Antibody variants against an actinomycete maleylpyruvate isomerase domain protein

The target is a mycothiol-dependent maleylpyruvate isomerase metal-binding domain-containing protein from Actinomycetes.

Target sequence: MSTVMELACAERADLAELLATLSPQQWASPSLCTGWTVKDVVAHVISYEELGVGGLLGRFAKGRVVNANQVGVEEYSSLTTQQLVDVLRAHLRPRGLTAAFGGMIGLVDTTIHHQDIRRALSLPRAVPAERLLRVLSLVQRNPRLGTPRRIRGLRLQANDIDWQCGHGLEVLGPGEALLMAITGRGDALGDLSGPGQPVLAARVGP

Starting antibody Fv, with heavy (H:) and light (L:) chains each numbered sequentially: VH: EVQLVQSGAEVKKPGESLRISCKGSGYTFTKSPISWVRQMPGKGLEWMGRINPRRDEINYSPSFQGHVTLSADKSISTAYLQWSSLKASDTAIYYCARSEEGLLTVLGSWGQGTLVTVSS VL: DIQMTQSPSSLSASVGDRVTITCRASQSRNYYVNWYQQKPGKAPKLLIYATDTLQSGVPSRFSGRLSGTDFTLTISSLQPEDFATYYCQQLYGNTLTFGQGTKVEIK

Co-folded model of the target and the binder:
Amino acid sequence: MSTVMELACAERADLAELLATLSPQQWASPSLCTGWTVKDVVAHVISYEELGVGGLLGRFAKGRVVNANQVGVEEYSSLTTQQLVDVLRAHLRPRGLTAAFGGMIGLVDTTIHHQDIRRALSLPRAVPAERLLRVLSLVQRNPRLGTPRRIRGLRLQANDIDWQCGHGLEVLGPGEALLMAITGRGDALGDLSGPGQPVLAARVGP
Amino acid sequence: EVQLVQSGAEVKKPGESLRISCKGSGYTFTKSPISWVRQMPGKGLEWMGRINPRRDEINYSPSFQGHVTLSADKSISTAYLQWSSLKASDTAIYYCARSEEGLLTVLGSWGQGTLVTVSS
Amino acid sequence: DIQMTQSPSSLSASVGDRVTITCRASQSRNYYVNWYQQKPGKAPKLLIYATDTLQSGVPSRFSGRLSGTDFTLTISSLQPEDFATYYCQQLYGNTLTFGQGTKVEIK
């Protein structure tokens, strides 16, 4: 059984592999993250890896806690796409803030944003099952992602991996679609079915 | 070594009941769902449904919902496929198949098949 | 009725030939398929899962890939023991669905 950190490393490697194949047009395309291009999402993924204590204090001061992610995106905005890939490859193992809880933040953040890119570009993949199962388990009780509120009173059941969560009206579909919907991505709602799907859709929004 | 051993061939008349079995060994029975797959003479493969013994969870193909019953006995690592009233159109080979651990859609291990013949 | 379109339905080839079998899902949301081999009188055997991952013990002459909108199974150098029917399989909605099969005959 792989550790959370090992899964995070593997996910980052898979993302780097995808990014190495993208055209300039694909890098400039909108992602599922409103207001961010594919390039911006990648900048976000790597933005905390090279900071020390002083750098973290500076970023929080500029971003006022609420906007810290956008400050990171702006700080990396001058890098070329090749430079971003190089930084990601140099930091396959998460460190700094994204290494917290044995790599949990790195694994969850990278997996969700990898799918933000793939869905936006119509470049689907089969997310490795061990990784997907672990990420689903990690996000289901994470209030920072809004997941507990979105899934209250619902019974989520994956139809491609052996995972389920909760009690109530059933929401059924691929595990990746459940992951993306319960973390707020309305794009994934079309892949889900069951009497709970309209309830989840109302909570996720467009 | 994962093995799925199915009960022997059956010859039945329309209207009779039947239960066939699939005994698993070489893995933790509750960690992998068991699917049933029908193959009519000269035809392809048709998924009938799946039982997950860990969660007492059964999912039927729409084509088979209400026509068969899936069950399992965890104490003897055995899954069952059952008809309350057989029809001639039920004549087929029936396979059980174990899902790869954690993967519901990947049928990694298969039983040898049970031929069910239903004729007057 | 929600069967994957599998082509060809049958083929004949010589030992050593490169053989390609194609499977198109009926829905654009399918992002992987599995491939099974069934020899006459035997149970199906998993060859490839998740489009391109070989099952343990499967010879390296078998490969799978997604090319454009089509999933393919390729046998790079056909062997006498590869005479069989091959099935692709996907998840469509909440149902596992199989292609109609491709019978490969060795000449």

Every structure and every verdict on binding here comes from computation, with nothing measured.

Round 1 pairs H:L104W with L:Y31I. In CDR-H3, H:L104 lies along the target's N159–D162 loop and makes a backbone hydrogen bond with D160 (unprefixed residues are the target's). In CDR-L1, L:Y31 rests on P124 and A126 and hydrogen-bonds to D160. Predicted binding after these mutations is reduced. The tryptophan keeps the backbone bond but leaves N159, and the isoleucine touches only P124 and R125. H:N52 and H:R55 lose their bonds to D162, which new light-chain bonds to D187 and S193 apparently cannot offset. Either mutation could be responsible.

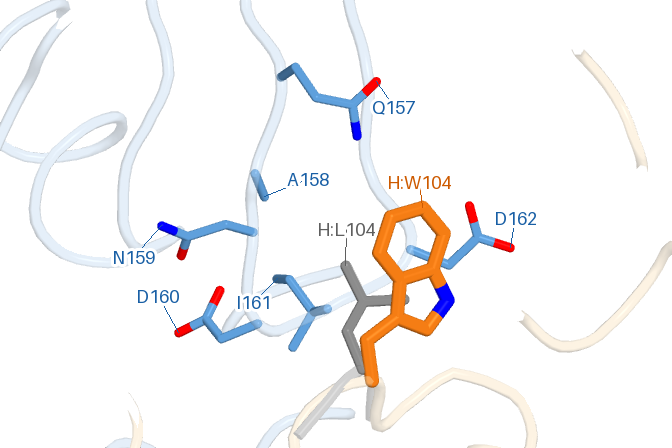
H:L104W beside target residues Q157 to D162, with the old side chain gray, the new one orange and the target blue. Each close-up shows one of several predicted models, with close polar atoms joined by dashes; a bond that most other predictions lack is treated as absent in the text.

Round 2 makes L:T51A and L:D52Y in CDR-L2, where neither original residue has a steady target contact. The variant is predicted to be a better binder than the running best, and both mutations carry forward. L:A51 stays clear of the target, while L:Y52 packs against A126 and hydrogen-bonds to its backbone. L:Y32 also gains a bond to the V127 backbone. A closer fit to this loop may explain the gain, but neither mutation can be credited alone.

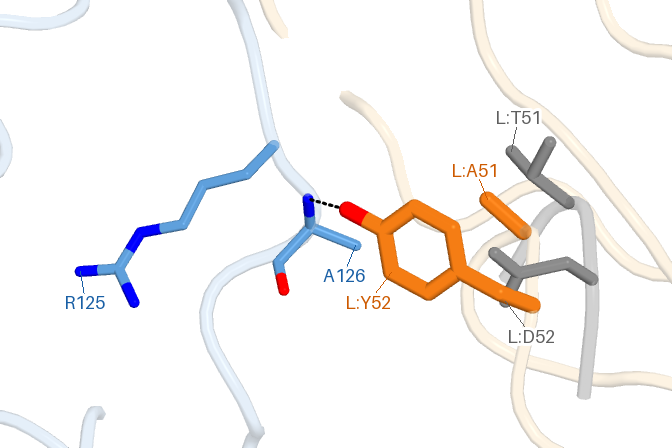
L:D52Y and L:T51A with target residues R125 and A126.

Round 3 tries L:T53N, at a neighboring position with no lasting target contact. Predicted binding strength persists, and the running best stands. The asparagine does not engage the target either, so this polar swap probably has little to affect.

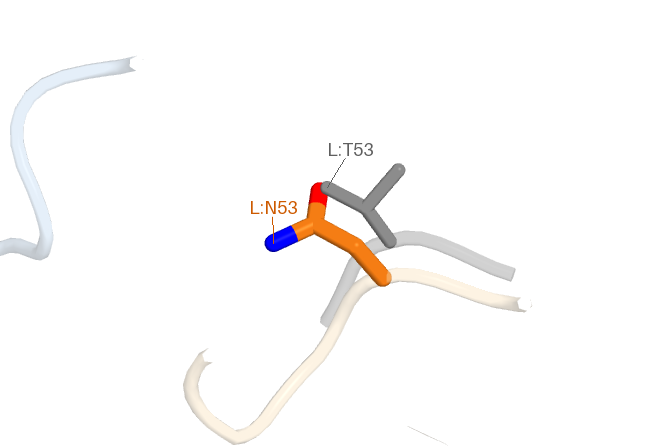
L:T53N, with no target residue close enough to draw.

Round 4 combines H:E100I and H:T105V in CDR-H3. H:E100 sits off the interface, while H:T105 packs against D160. The pair seems binding-neutral in the prediction and is not kept. The isoleucine stays out of contact, and the valine, shaped much like threonine, still meets D160. H:R55 gains a bond to the D162 backbone, perhaps balanced by L:Y32 and L:Y52 losing theirs to V127 and A126.

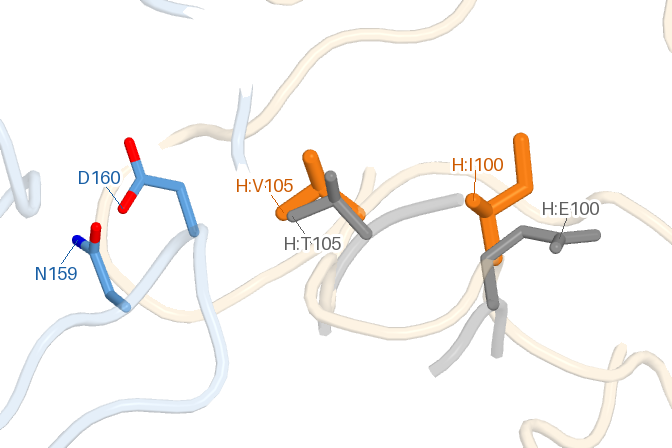
H:T105V and H:E100I with target residues N159 and D160.

Round 5 makes H:R55K and L:N94L. In CDR-H2, H:R55 forms a salt bridge with D162 and leans on Q164; in CDR-L3, L:N94 only grazes N159 and L172. Predicted binding is sharply reduced. The leucine packs against both N159 and L172, and the lysine keeps Q164 but loses the salt bridge. Lysine is shorter than arginine and lacks its broad hydrogen-bonding head, so charge alone may be insufficient here, though L:N94L could share the blame.

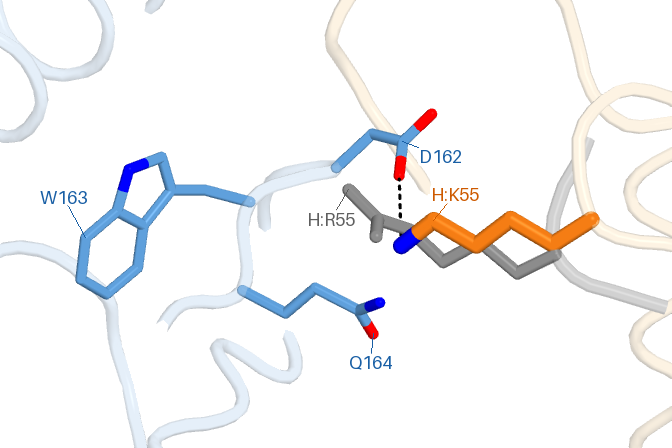
H:R55K with target residues D162, W163 and Q164.

Round 6 introduces H:L104K and H:T105R, replacing the leucine that lines N159–D162 and the threonine against D160. The variant is predicted to be a far worse binder than the running best. It has no reliable modelled pose, so its contacts cannot be read. Positive charge looks attractive beside D160 and D162, but these positions may need compact, uncharged side chains that fit closely against the loop.

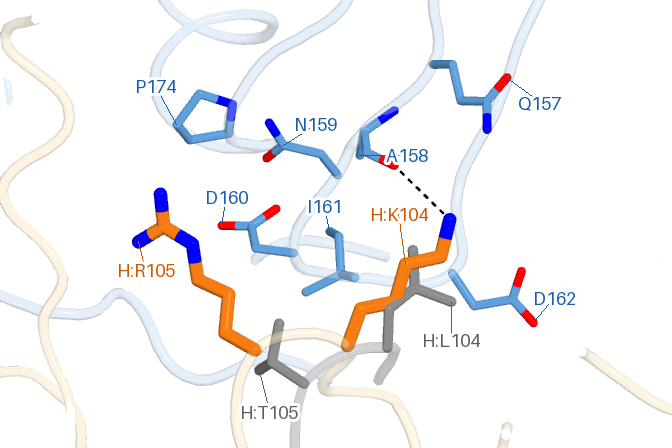
H:L104K and H:T105R with target residues Q157 to D162 and P174.

Round 7 tests L:A50N, where the CDR-L2 alanine just brushes A126. Predicted binding strength shrinks, and the alanine stays. The asparagine packs against A126 but gains no hydrogen bond to the target. Covering a polar amide without supplying a partner may cost more than the added contact returns.

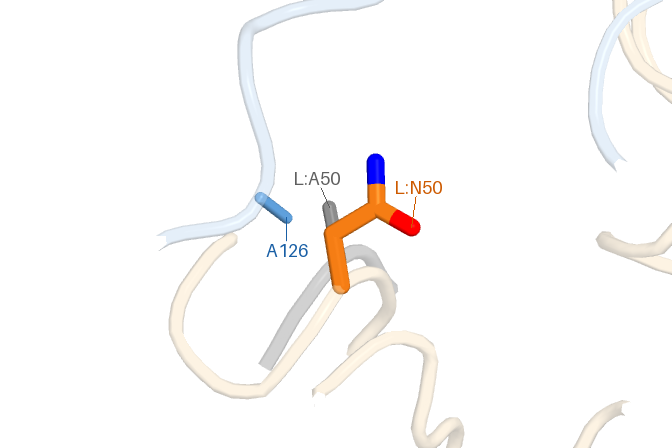
L:A50N with target residue A126.

Round 8 pairs H:T105V with L:L91V. H:T105 touches D160, and L:L91 in CDR-L3 touches N159 and D160. The pair is predicted to help binding, and both mutations carry forward. H:V105 stays on D160, while the shorter L:V91 retains N159. Around them, H:R55 bonds to the D162 backbone, H:L103 packs against I161 and L:N30 bonds to N159. The smaller side chain may let the loop settle more closely. H:T105V brought no gain in round 4, which points toward L:L91V or the combination without isolating either.

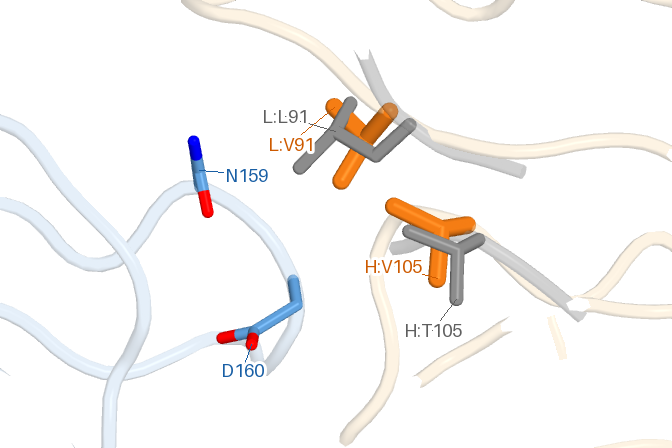
L:L91V and H:T105V with target residues N159 and D160.

Round 9 tries H:E100I alone, again replacing a glutamate with no steady target contact. Predicted binding is unchanged, and the mutation is dropped. The isoleucine also stays off the target, suggesting that this charge matters little to the interface.

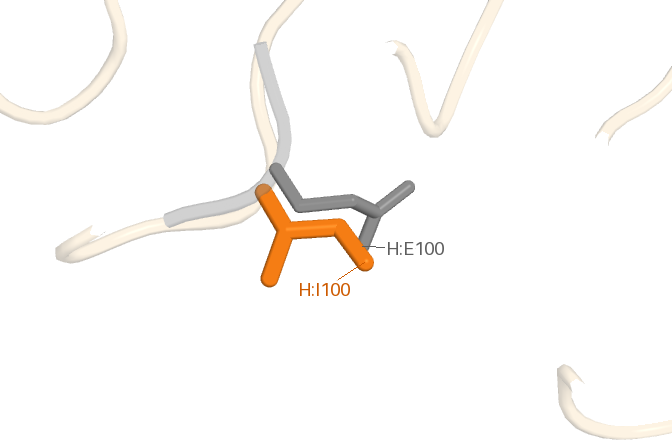
H:E100I, with no target residue near enough to show.

Round 10 makes L:R29Y in CDR-L1. The arginine forms salt bridges with the helical residues D187 and D191, although it also sits near the like-charged R119. The variant is computed to be a worse binder than the running best. Tyrosine packs against R119 and D191 but cannot form the salt bridges, and L:N30 loses its hold on N159 and D160. Pairing with the acidic patch appears to be worth more than relieving the repulsion.

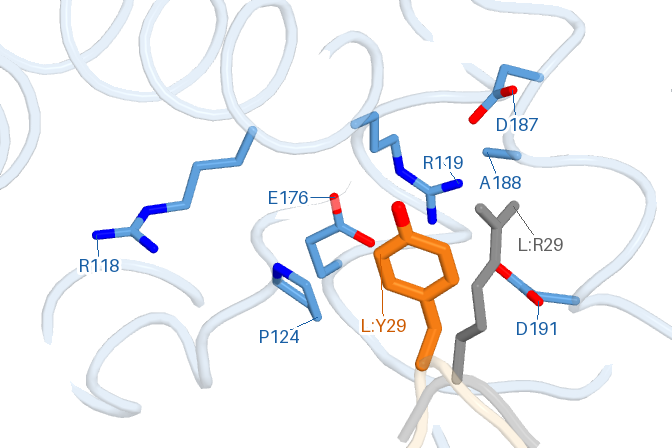
L:R29Y among target residues including R119, D187 and D191.

Round 11 tests L:N30Y. This asparagine hydrogen-bonds to N159 and D160 and packs against D160 and P174. Predicted binding strength falls. The tyrosine preserves the packing but loses the hydrogen bonds, and L:Y32 loses its bonds to the V127 and A129 backbone. A small amide probably suits this polar spot better than a ring that disturbs its neighbors.

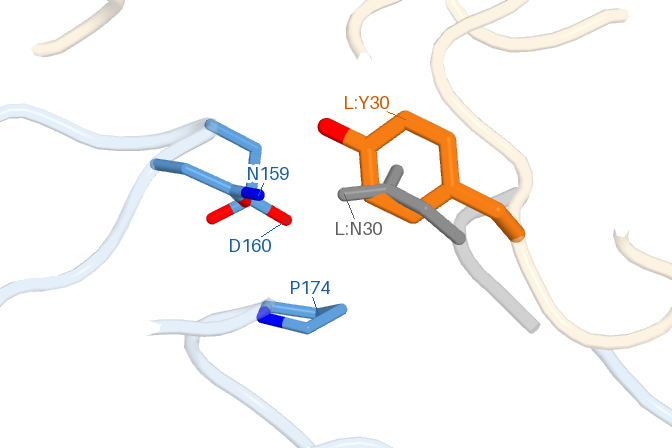
L:N30Y with target residues N159, D160 and P174.

Round 12 combines H:P33A and H:E57N. H:P33 in CDR-H1 makes only glancing contact with D162, while H:E57 in CDR-H2 forms a salt bridge with R155 on a target strand. The pair is predicted to hurt binding badly, and no dependable pose emerges. Removing the charge opposite R155 is a plausible cause, but losing the rigid proline could also loosen CDR-H1.

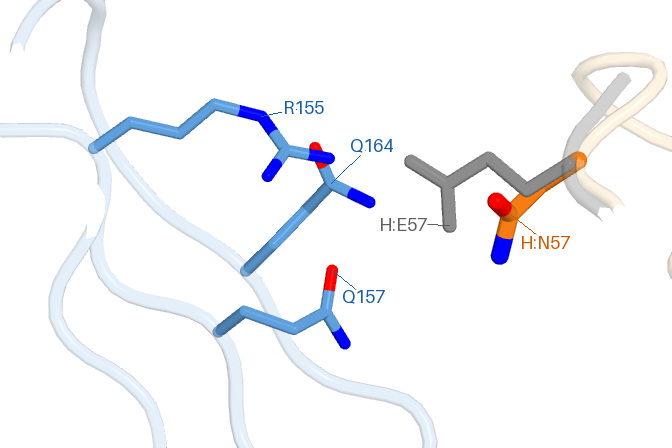
H:E57N, with the variant laid onto the earlier design's pose, near target residues R155, Q157 and Q164.

Round 13 makes L:Y32R. This tyrosine spans two target loops, packing against A126, A129, D160 and I161 and hydrogen-bonding to the V127 and A129 backbone. Predicted binding after the mutation is greatly reduced. The arginine forms a salt bridge with D160 and touches P174, but abandons the A126–A129 stretch. The heavy chain also loses hydrogen bonds to D162 and the H:L103 contact with I161. The ring likely fills a space between the loops that a flexible, charged side chain cannot.

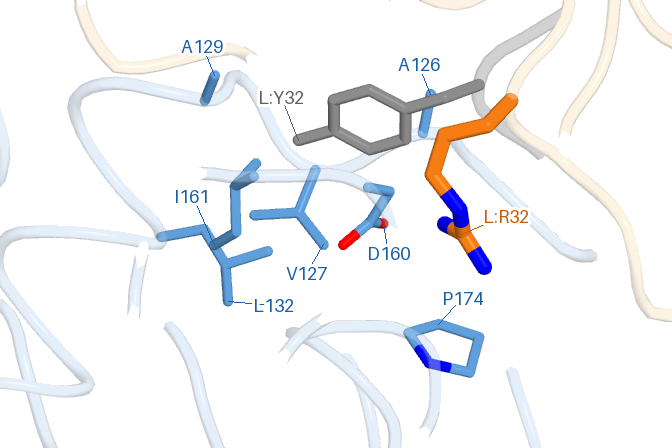
L:Y32R with target residues including A126, V127, A129, D160, I161 and P174.

Round 14 tries H:V106A, at a CDR-H3 position with no steady target contact. The variant is predicted to be a better binder than the running best and takes its place. The alanine does not touch the target either, while H:L103 loses A129 and L:N30 loses D160. The contacts do not explain the gain; an effect on CDR-H3 shape is only a guess.

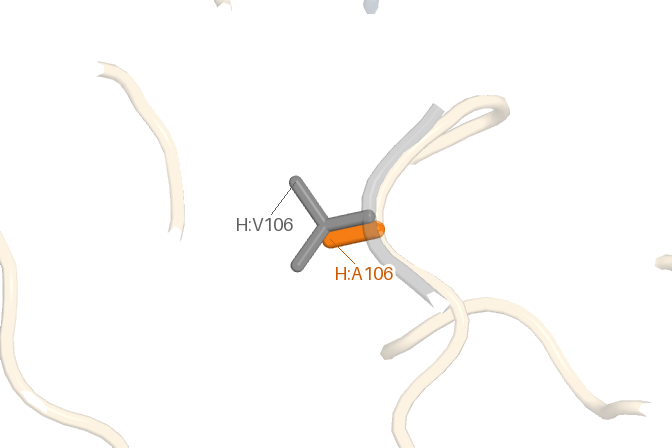
H:V106A, with no target residue within drawing range.

Round 15 pairs H:P33S with H:G102R. The proline skims D162, and the CDR-H3 glycine makes a backbone-to-backbone hydrogen bond with it. Predicted binding strength shrinks drastically, and the variant cannot be placed with confidence. Such a close backbone approach may leave no room for arginine. However, both variants that replace H:P33 fare badly, so the proline may matter too.

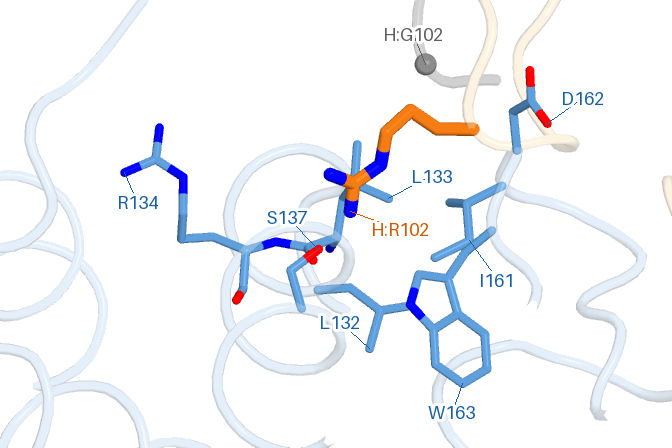
H:G102R, with the variant laid onto the earlier design's pose, near target residues including L132, L133, I161, D162 and W163.

Round 16 makes H:R54K and L:Y52D. H:R54 holds D162 through a salt bridge and a hydrogen bond to its backbone, while L:Y52 packs against and bonds to A126. The pair seems binding-neutral in the prediction, and the running best stands. The lysine hardly reaches D162, the aspartate leaves the target, and H:R55 loses its bond to the D162 backbone. These losses do not explain the level result, which suggests that neither residue is essential here and cautions against crediting L:Y52 alone for round 2.

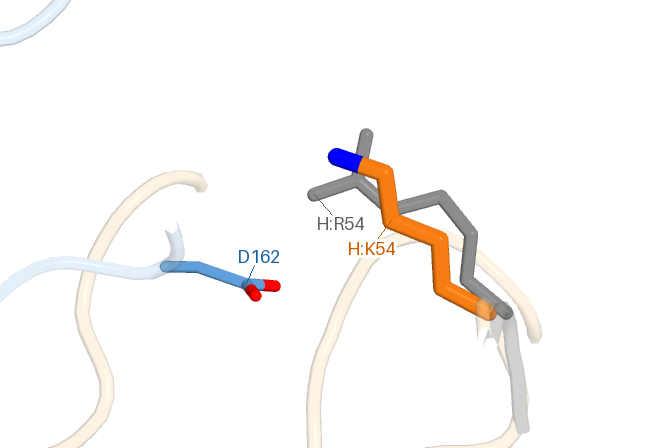
H:R54K with target residue D162.

The overall best is the round 14 design, carrying H:T105V, H:V106A, L:T51A, L:D52Y and L:L91V. It has a confidently modelled interface and is predicted to bind far better than the start.

Final sequence: VH: EVQLVQSGAEVKKPGESLRISCKGSGYTFTKSPISWVRQMPGKGLEWMGRINPRRDEINYSPSFQGHVTLSADKSISTAYLQWSSLKASDTAIYYCARSEEGLLVALGSWGQGTLVTVSS VL: DIQMTQSPSSLSASVGDRVTITCRASQSRNYYVNWYQQKPGKAPKLLIYAAYTLQSGVPSRFSGRLSGTDFTLTISSLQPEDFATYYCQQVYGNTLTFGQGTKVEIK

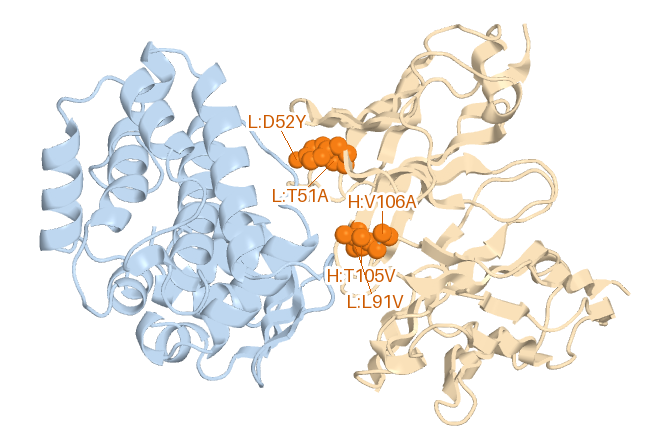
The whole final complex, with the target pale blue, the binder pale orange and the side chains that differ from the start as orange spheres.

The predictions favor a binder that closely encloses the target's N159–D162 loop. H:G102 and H:L104 pair with its backbone, and compact nonpolar side chains at H:104, H:105 and L:91 pack around it. Charge is favored where it has a partner: arginine at H:55 for D162, glutamate at H:57 for R155, and arginine at L:29 for D187 and D191. The evidence for the heavy-chain positions comes from paired mutations, as does the case for keeping H:P33.

Single mutations support tyrosine at L:32 to link the central loop with A126–A129, a small hydrogen-bonding amide at L:30, and alanine at L:50 and H:106. H:100 and L:53 tolerate the swaps tried, and H:54 and L:52 tolerate changing together. The predictions disfavor bulky or basic replacements at H:102, H:104 and H:105, tyrosine in place of the polar partners at L:29 and L:30, and trading the L:Y32 ring for a salt bridge.